Designing a minibinder against an archaeal arrestin-like protein

The target is an arrestin-like N-terminal domain-containing protein from an uncultured archaeon.

Target sequence: MNILEPGGTLDIGLKKDSFMPGEMLKGRVKLILDKPVKARRFLISLIGEEWVDVSCGSGKSQRAKKEEIKIHGDEIELSGETVYDLVEKDFEFKIPEDAPPTIEGNGAGLRWFLHAKLDISMGRDKNARRELFVY

The starting design is a minibinder of 66 residues: DYSIYYEDIMKAEEIYESSKDREEAVERFKKYLEEVEKSDDEQRRRYAKIILIMLENGDFKFPLFR

Predicted structure:
């Protein structure tokens, strides 16, 4: 088991990974824990994020350095404070009408992803991430 | 309606198709994006800046979206 997170699995299920701005994204998250864990809430988020990492560059003069800027953050509370063991939840997000398209290079990009989080009261959170492609 | 960011990135396709080679396309697209960086729209400027960094690093793809 990973000493950073409780044992089990957290999976984000989607029928497809590619979307257009304004399109509805529908999915299902499944959480299975090895032992019951008290957590404050179970969350799923749609995140759009710009990133630049000069350390990956060719050594050319750069005006940017290592940074990340969240351009979109939409969050859904799937379930509240309780003892978690086995949970499956449907969710949906609308991809923003003005979403910038996904572009990924070695030293810079704009990415879209889903982030599922079990916010654990006493211990490390459990996290999962699923990359998306927005046209 | 497509977003302005989509229009900015798709300008690359127009430029690529009308350019003799990749080097010309890169220089022309950089010039276009430098004008975009003068926009009042902060997010549009940042999107253009990301693309400019990718062009400088040589990891911006022509054509886009396969």
């Amino acid at each position: 088991m990973n000493i950073l997170e409780p044992g089990g699995t957290l999976d984000i299920g989607l029928k497809k990974d590619s979307f257009m701005p304004g399109e509805m994204l529908k999915g299902r998250v499944k959480l299975i824990l090895d032992k019951p864990v008290k957590a404050r809430r179970f969350l799923i988020s749609l995140i759009g994020e710009e990133w630049v990492d000069v350390s990956c560059g060719s050594g050319k003069s750069q005006r940017a350095k290592k940074e990340e800027i969240k351009i979109h953050g939409d969050e859904i509370e799937l379930s509240g404070e309780t003892v978690y063991d086995l949970v499956e939840k449907d969710f949906e997000f609308k991809i923003p009408e003005d979403a910038p398209p996904t572009i990924e290079g070695n030293g810079a990009g704009l990415r879209w992803f889903l982030h599922a989080k079990l916010d654990i009261s006493m211990g490390r959170d459990k996290n999962a991430r699923r990359e998306l492609f927005v046209y | 309606d497509y977003s302005i960011y989509y229009e900015d990135i798709m300008k690359a396709e127009e430029i690529y198709e009308s350019s003799k080679d990749r080097e010309e396309a890169v220089e022309r697209f950089k010039k276009y994006l430098e004008e975009v960086e003068k926009s009042d729209d902060e997010q549009r400027r940042r999107y253009a800046k990301i693309i400019l960094i990718m062009l400088e690093n040589g990891d911006f793809k022509f054509p886009l979206f396969r």

The target's site includes the loop from Glu97 to Pro101, the strands and turn from Ile103 to Leu110, and nearby Glu50, Phe133 and Tyr135. The binder meets it with helices 1 and 3 and adjoining loops. Every structure and outcome here is predicted by computation, and none is measured. Replacements are always in the binder, and each trial is compared with the incumbent, the best design so far.

1. Problem: How do S3V and D59Q affect the starting design? Solution: They rank far worse. The binder's loop residue Ser3 originally touches the target's Asp98, while its Asp59, in another loop, hydrogen-bonds to the backbone of the target's Asn106. Valine removes a hydroxyl and glutamine lengthens and neutralizes the side chain, but the variant cannot be placed reliably, so its contacts are unknown.

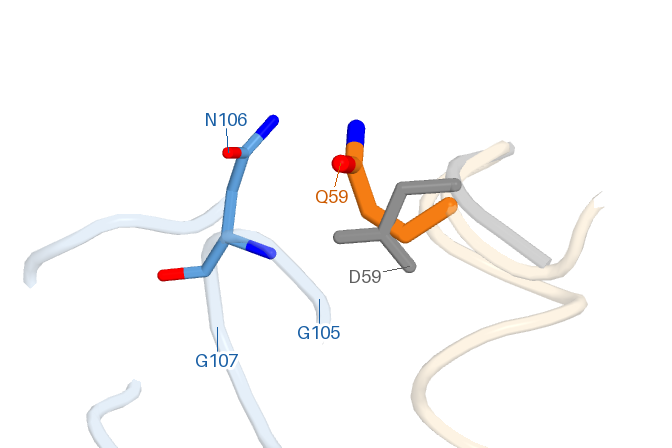
D59Q, overlaid on the earlier pose near the target's Gly105 and Asn106, with the old side chain gray, the new one orange and target residues blue. Each close-up shows one of several predicted models, with close polar atoms joined by dashes; the discussion ignores those that don't recur across predictions.

2. Problem: What follows from I9V in helix 1 and M54F in helix 3? Solution: The pair is predicted to weaken binding greatly. Both original residues rest against the target's Ile103, and the methionine also reaches its Ala108. No dependable pose emerges. Valine may leave a gap, or the rigid ring may crowd the surface.

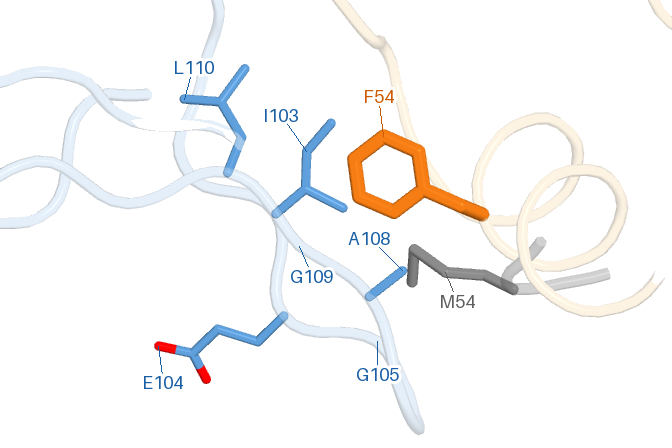
M54F beside the target's Ile103 and Ala108.

3. Problem: What do D1Q and M54I do? Solution: They rank far better and give a new incumbent. The binder's first residue makes no steady contact before or after. Its Ile54 keeps the methionine's contacts with the target's Ile103 and Ala108 and adds Gly105, while the binder's Asn57 gains a hydrogen bond to the backbone of the target's Asn106. A compact, branched side chain plausibly seats helix 3 closer to this turn, although neither replacement is tested alone.

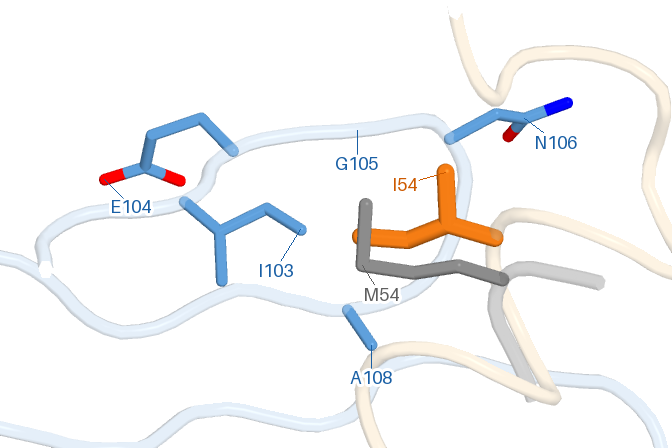
M54I with the target's Ile103, Gly105 and Ala108.

4. Problem: How does the design fare with Y5W and I50V? Solution: The change is computed to be highly unfavorable. In the incumbent, the binder's Tyr5 lies against the target's Pro100, and its Ile50 covers the target's Glu50, Ala108 and Gly109. The variant's placement is uncertain, leaving both the larger ring and the shorter aliphatic chain as suspects.

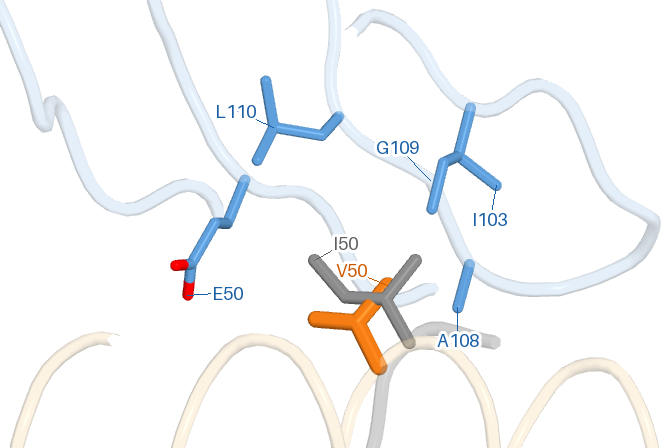
I50V near the target's Glu50, Ala108 and Gly109.

5. Problem: What is the effect of I54K with F65V? Solution: Predicted binding diminishes sharply, and no trustworthy pose remains. Lysine brings a charge to a position facing the target's nonpolar Ile103 and Ala108, which is probably costly. The binder's Phe65, in the terminal loop, only grazes the target's Phe133 beforehand, but its replacement may also matter.

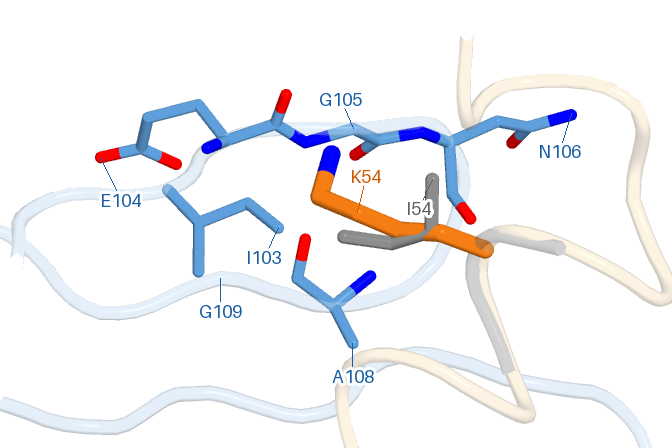
I54K, overlaid on the earlier pose by the target's Ile103 and Ala108.

6. Problem: And I54V with F65R? Solution: This variant ranks far worse. The binder's Val54 still meets the target's Gly105 and Ala108 but loses Ile103, which the binder's Ile50 and Ile51 now touch. Its Arg65 finds no steady partner, and its Tyr6 leaves the target's Pro101 and Tyr135. Losing one carbon at position 54 may be enough to rearrange the packing.

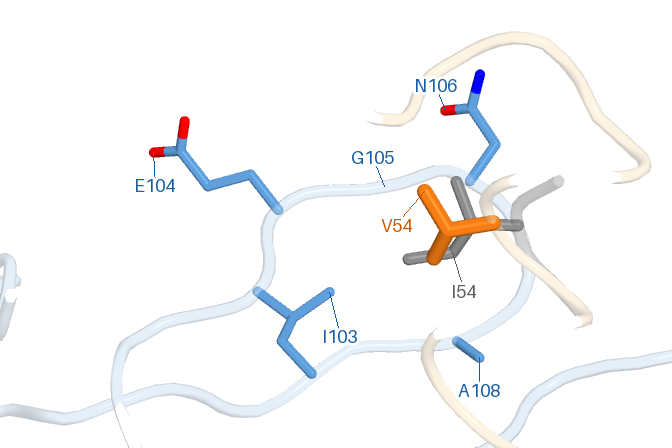
I54V facing the target's Ile103, Gly105 and Ala108.

7. Problem: What happens with R46K and Y47M in helix 3? Solution: They are predicted to impair binding severely. The binder's Arg46 forms a salt bridge with the target's Glu50. Its Tyr47 nestles among the target's Pro100, Pro101, Ile103 and Leu110 and hydrogen-bonds to the Pro101 backbone. Lysine keeps the charge, but methionine has neither ring nor hydroxyl, a possible reason that the variant has no well-defined pose.

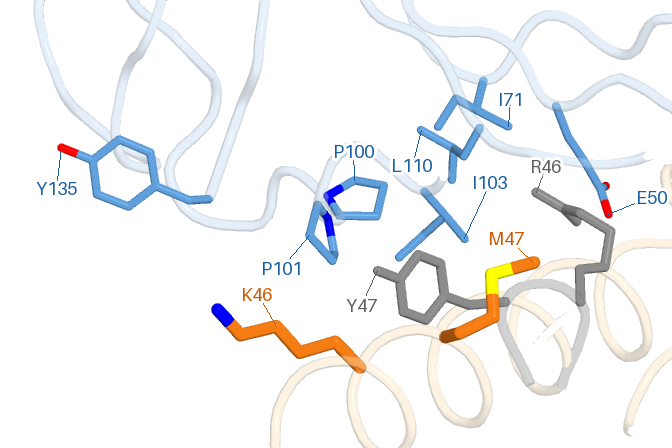
R46K and Y47M with the target's Glu50, Pro100, Pro101, Ile103 and Leu110.

8. Problem: How do S3N and Y5F compare with the incumbent? Solution: They rank better and are carried forward. The binder's Ser3 only brushes the target's Ala99, whereas Asn3 hydrogen-bonds to the backbone of the target's Glu97 and Ala99 and touches Asp98. The binder's Phe5 keeps the contact with the target's Pro100. An amide suits exposed loop backbone and offers a likely explanation, though removing the tyrosine hydroxyl may contribute.

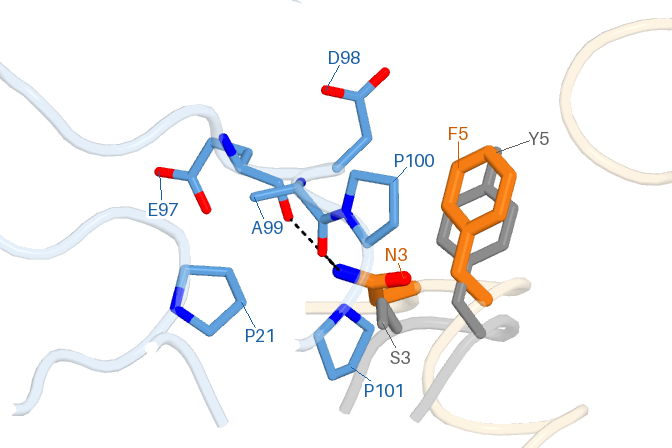
S3N and Y5F along the target's loop from Glu97 to Pro101.

9. Problem: What comes of F5N and I9L in helix 1? Solution: The pair is computed to be strongly unfavorable, with no credible placement. Asparagine removes the ring that covers the target's Pro100, and leucine moves the branch point of the side chain touching the target's Ile103. Either could loosen the nonpolar fit.

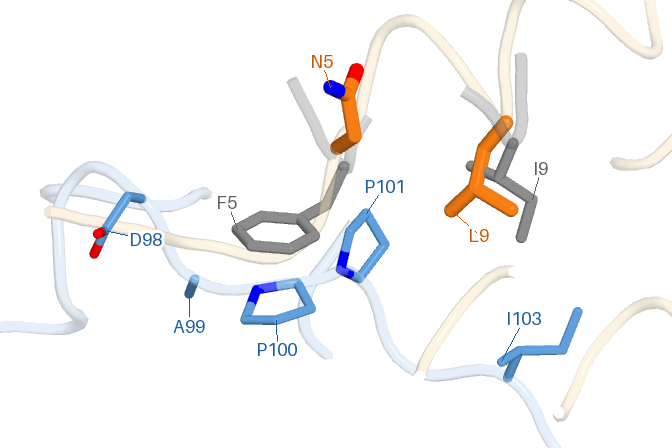
F5N and I9L, overlaid on the earlier pose near the target's Pro100 and Ile103.

10. Problem: Where do F5Y and F65L rank? Solution: They rank far worse. The binder's Tyr5 retains the target's Pro100 and adds Pro101, while its Leu65 loses the phenylalanine's contact with the target's Phe133. That loss may matter, but the contacts do not clearly account for so large a drop.

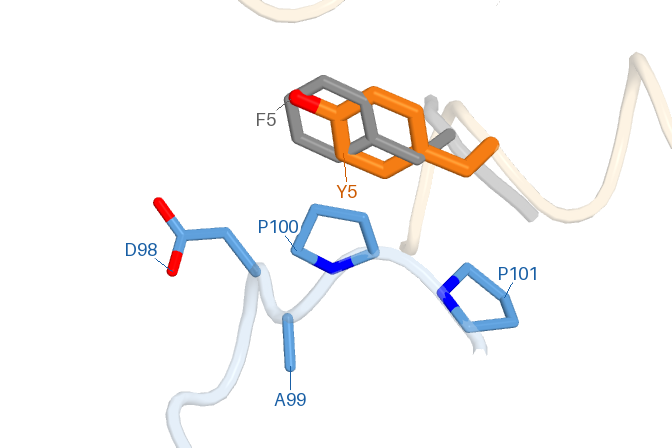
F5Y beside the target's Pro100 and Pro101.

11. Problem: What do Y47R and D59T bring? Solution: They are predicted to weaken binding markedly. The binder's Arg47 forms a salt bridge with the target's Glu50 and still touches Pro100, but gives up Pro101, Ile103, Leu110 and the backbone hydrogen bond. Its Thr59 only skims the target's turn, losing the hydrogen bond to Asn106, and the pose shifts. The new salt bridge apparently cannot repay these losses.

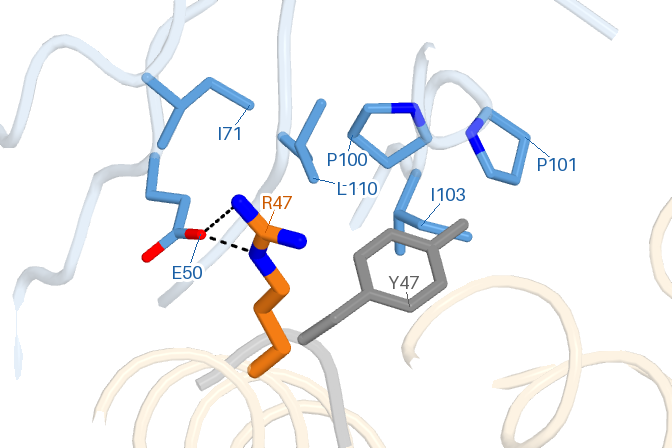
Y47R among the target's Glu50, Pro100, Pro101 and Leu110.

12. Problem: How does I50A with F65W fare? Solution: It ranks far worse, and its position on the target is unresolved. Alanine removes most of the side chain covering the target's Ala108 and Gly109, small residues that probably need the binder to supply the bulk. Tryptophan also enlarges the ring beside the target's Phe133, so the cause is unclear.

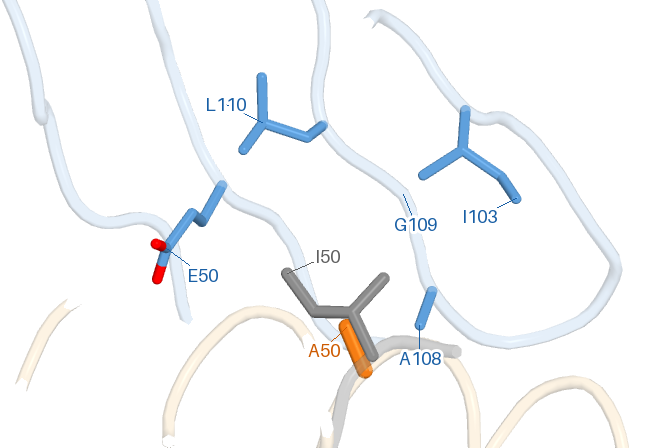
I50A, overlaid on the earlier pose by the target's Glu50, Ala108 and Gly109.

13. Problem: What is the result of Y47W and I54L? Solution: Predicted binding is greatly impaired, and no reliable pose is found. Tryptophan may be too broad for the tyrosine's niche by the target's Pro101 and Leu110, and it lacks the hydroxyl. Leucine changes the shape presented to the target's Ile103 and Ala108.

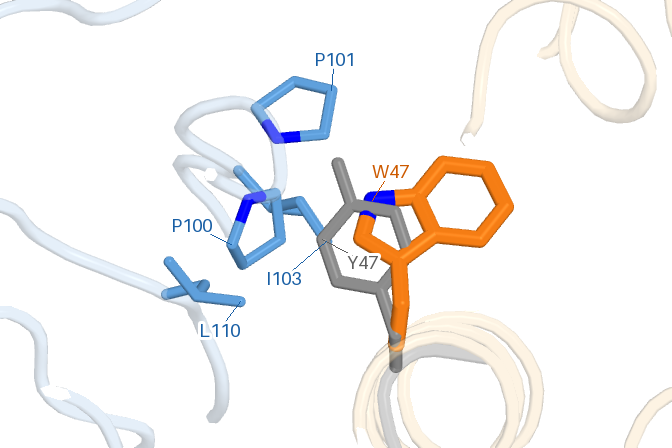
Y47W with the target's Pro100, Pro101, Ile103 and Leu110.

14. Problem: What if I54L accompanies F5Y? Solution: The variant ranks worse. The binder's Leu54 keeps the isoleucine's contacts and adds the target's Glu104, and its Tyr5 again adds the target's Pro101, although its Asn57 stops packing against the target's Asn106. These mostly added contacts do not explain the decline. Its milder size suggests that Y47W and F65L contribute to the larger drops in trials 13 and 10.

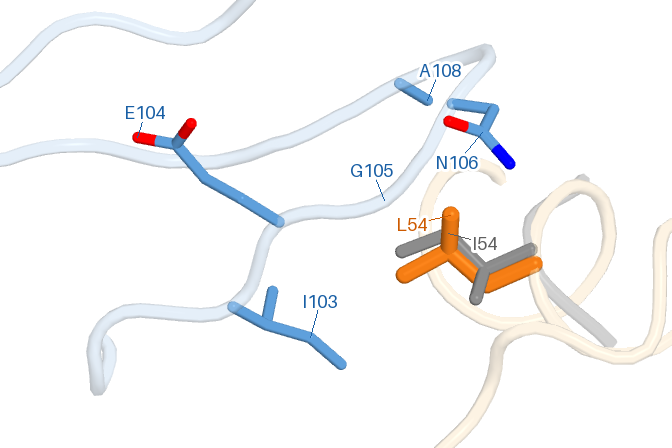
I54L along the target's Ile103, Glu104, Gly105 and Ala108.

15. Problem: How do N3Y and F5R affect the design? Solution: They are computed to be very unfavorable. Tyrosine removes the amide that bonds to the backbone of the target's Glu97 and Ala99, and arginine puts a flexible, charged chain where a ring covers the target's Pro100. Both could loosen the hold on this loop, though the pose is too uncertain to tell.

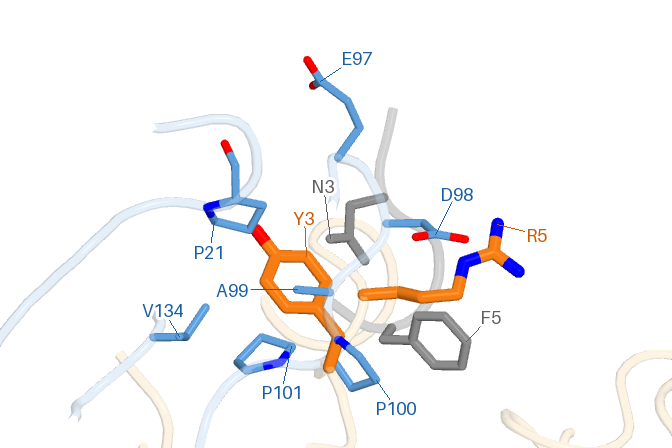
N3Y and F5R, overlaid on the earlier pose near the target's Glu97, Ala99 and Pro100.

16. Problem: What about F5H and Y6Q? Solution: Together they rank far worse, without a convincing pose. Histidine offers the target's Pro100 a smaller, more polar ring, which may pack less well. Glutamine replaces the binder's Tyr6, which lies against the target's Pro101 and Tyr135.

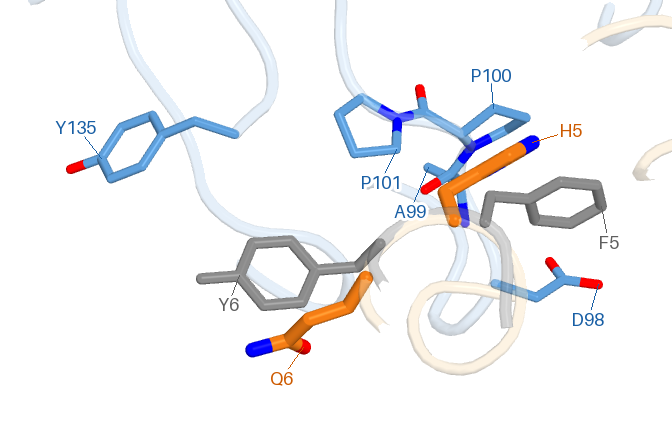
F5H and Y6Q, overlaid on the earlier pose by the target's Pro100, Pro101 and Tyr135.

17. Problem: What follows from I50K and D59E? Solution: They are predicted to diminish binding steeply, and the complex cannot be modelled with confidence. Lysine might reach the target's Glu50, but it also brings charge over the nonpolar surface at Ala108 and Gly109. Glutamate's extra length could disturb the hydrogen bond to the target's Asn106.

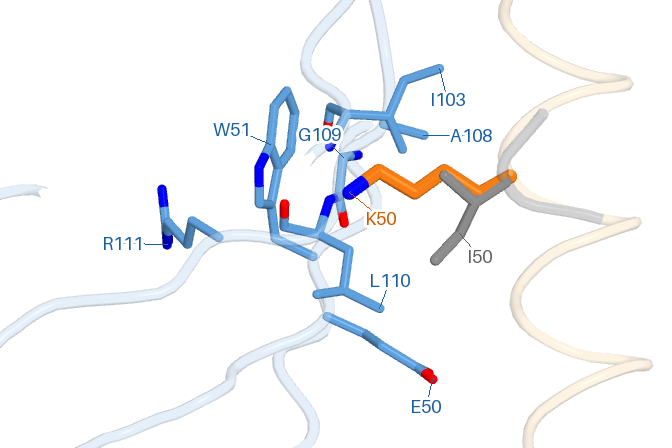
I50K, overlaid on the earlier pose near the target's Glu50, Ala108 and Gly109.

18. Problem: How do Y6Q and F65R fare together? Solution: They are predicted to improve binding and become the incumbent. The binder's Gln6 keeps the target's Pro101 and trades packing on Tyr135 for a hydrogen bond to that residue's backbone. Its Arg65 lies against the target's Phe133, as the phenylalanine does. Each replacement appears earlier in a much poorer variant, which points toward F5H and I54V as the liabilities there, though the incumbents differ.

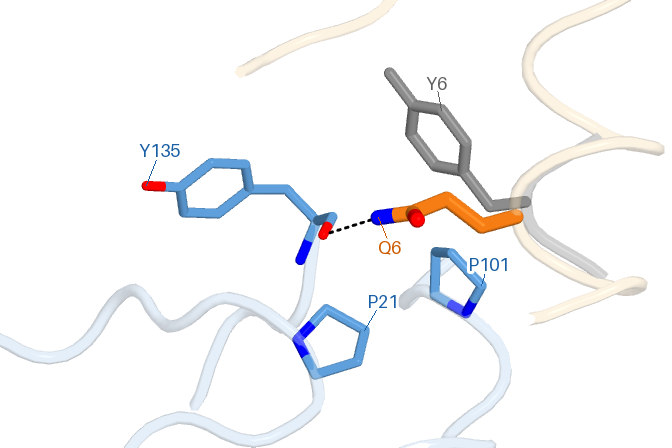
Y6Q with the target's Pro21, Pro101 and Tyr135.

The best design overall comes from trial 18. It carries D1Q, S3N, Y5F, Y6Q, M54I and F65R, ranks far better than the start, and has a confidently predicted interface.

Final sequence: QYNIFQEDIMKAEEIYESSKDREEAVERFKKYLEEVEKSDDEQRRRYAKIILIILENGDFKFPLRR

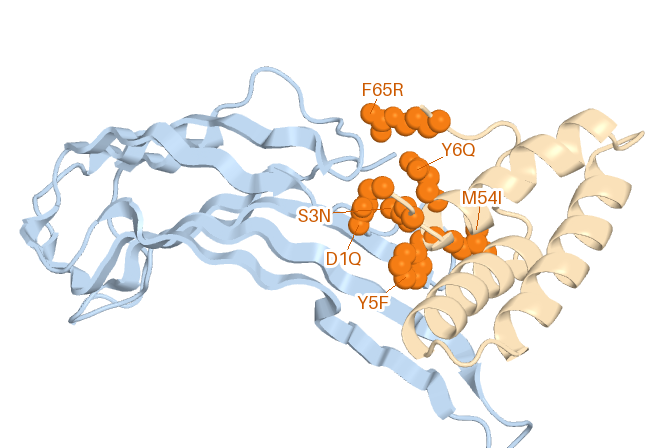
The final complex, with the target pale blue, the binder pale orange and side chains that differ from the start as orange spheres.

The predictions favor a nonpolar core on the target's Pro100, Pro101, Ile103 and Ala108, supplied by the binder's Phe5, Tyr47 and isoleucines at 9, 50 and 54. Around it, they favor polar side chains that reach target backbone: the binder's Asn3 to Glu97 and Ala99, its Gln6 to Tyr135, and its Asn57 and Asp59 to Asn106. The binder's Arg46 pairs with the target's Glu50, and phenylalanine or arginine at binder position 65 can lie against the target's Phe133. Because replacements come in pairs, individual preferences remain inferences, but the predictions argue against charging, shrinking or enlarging the core side chains, and against trading away Tyr47's ring and hydrogen bond.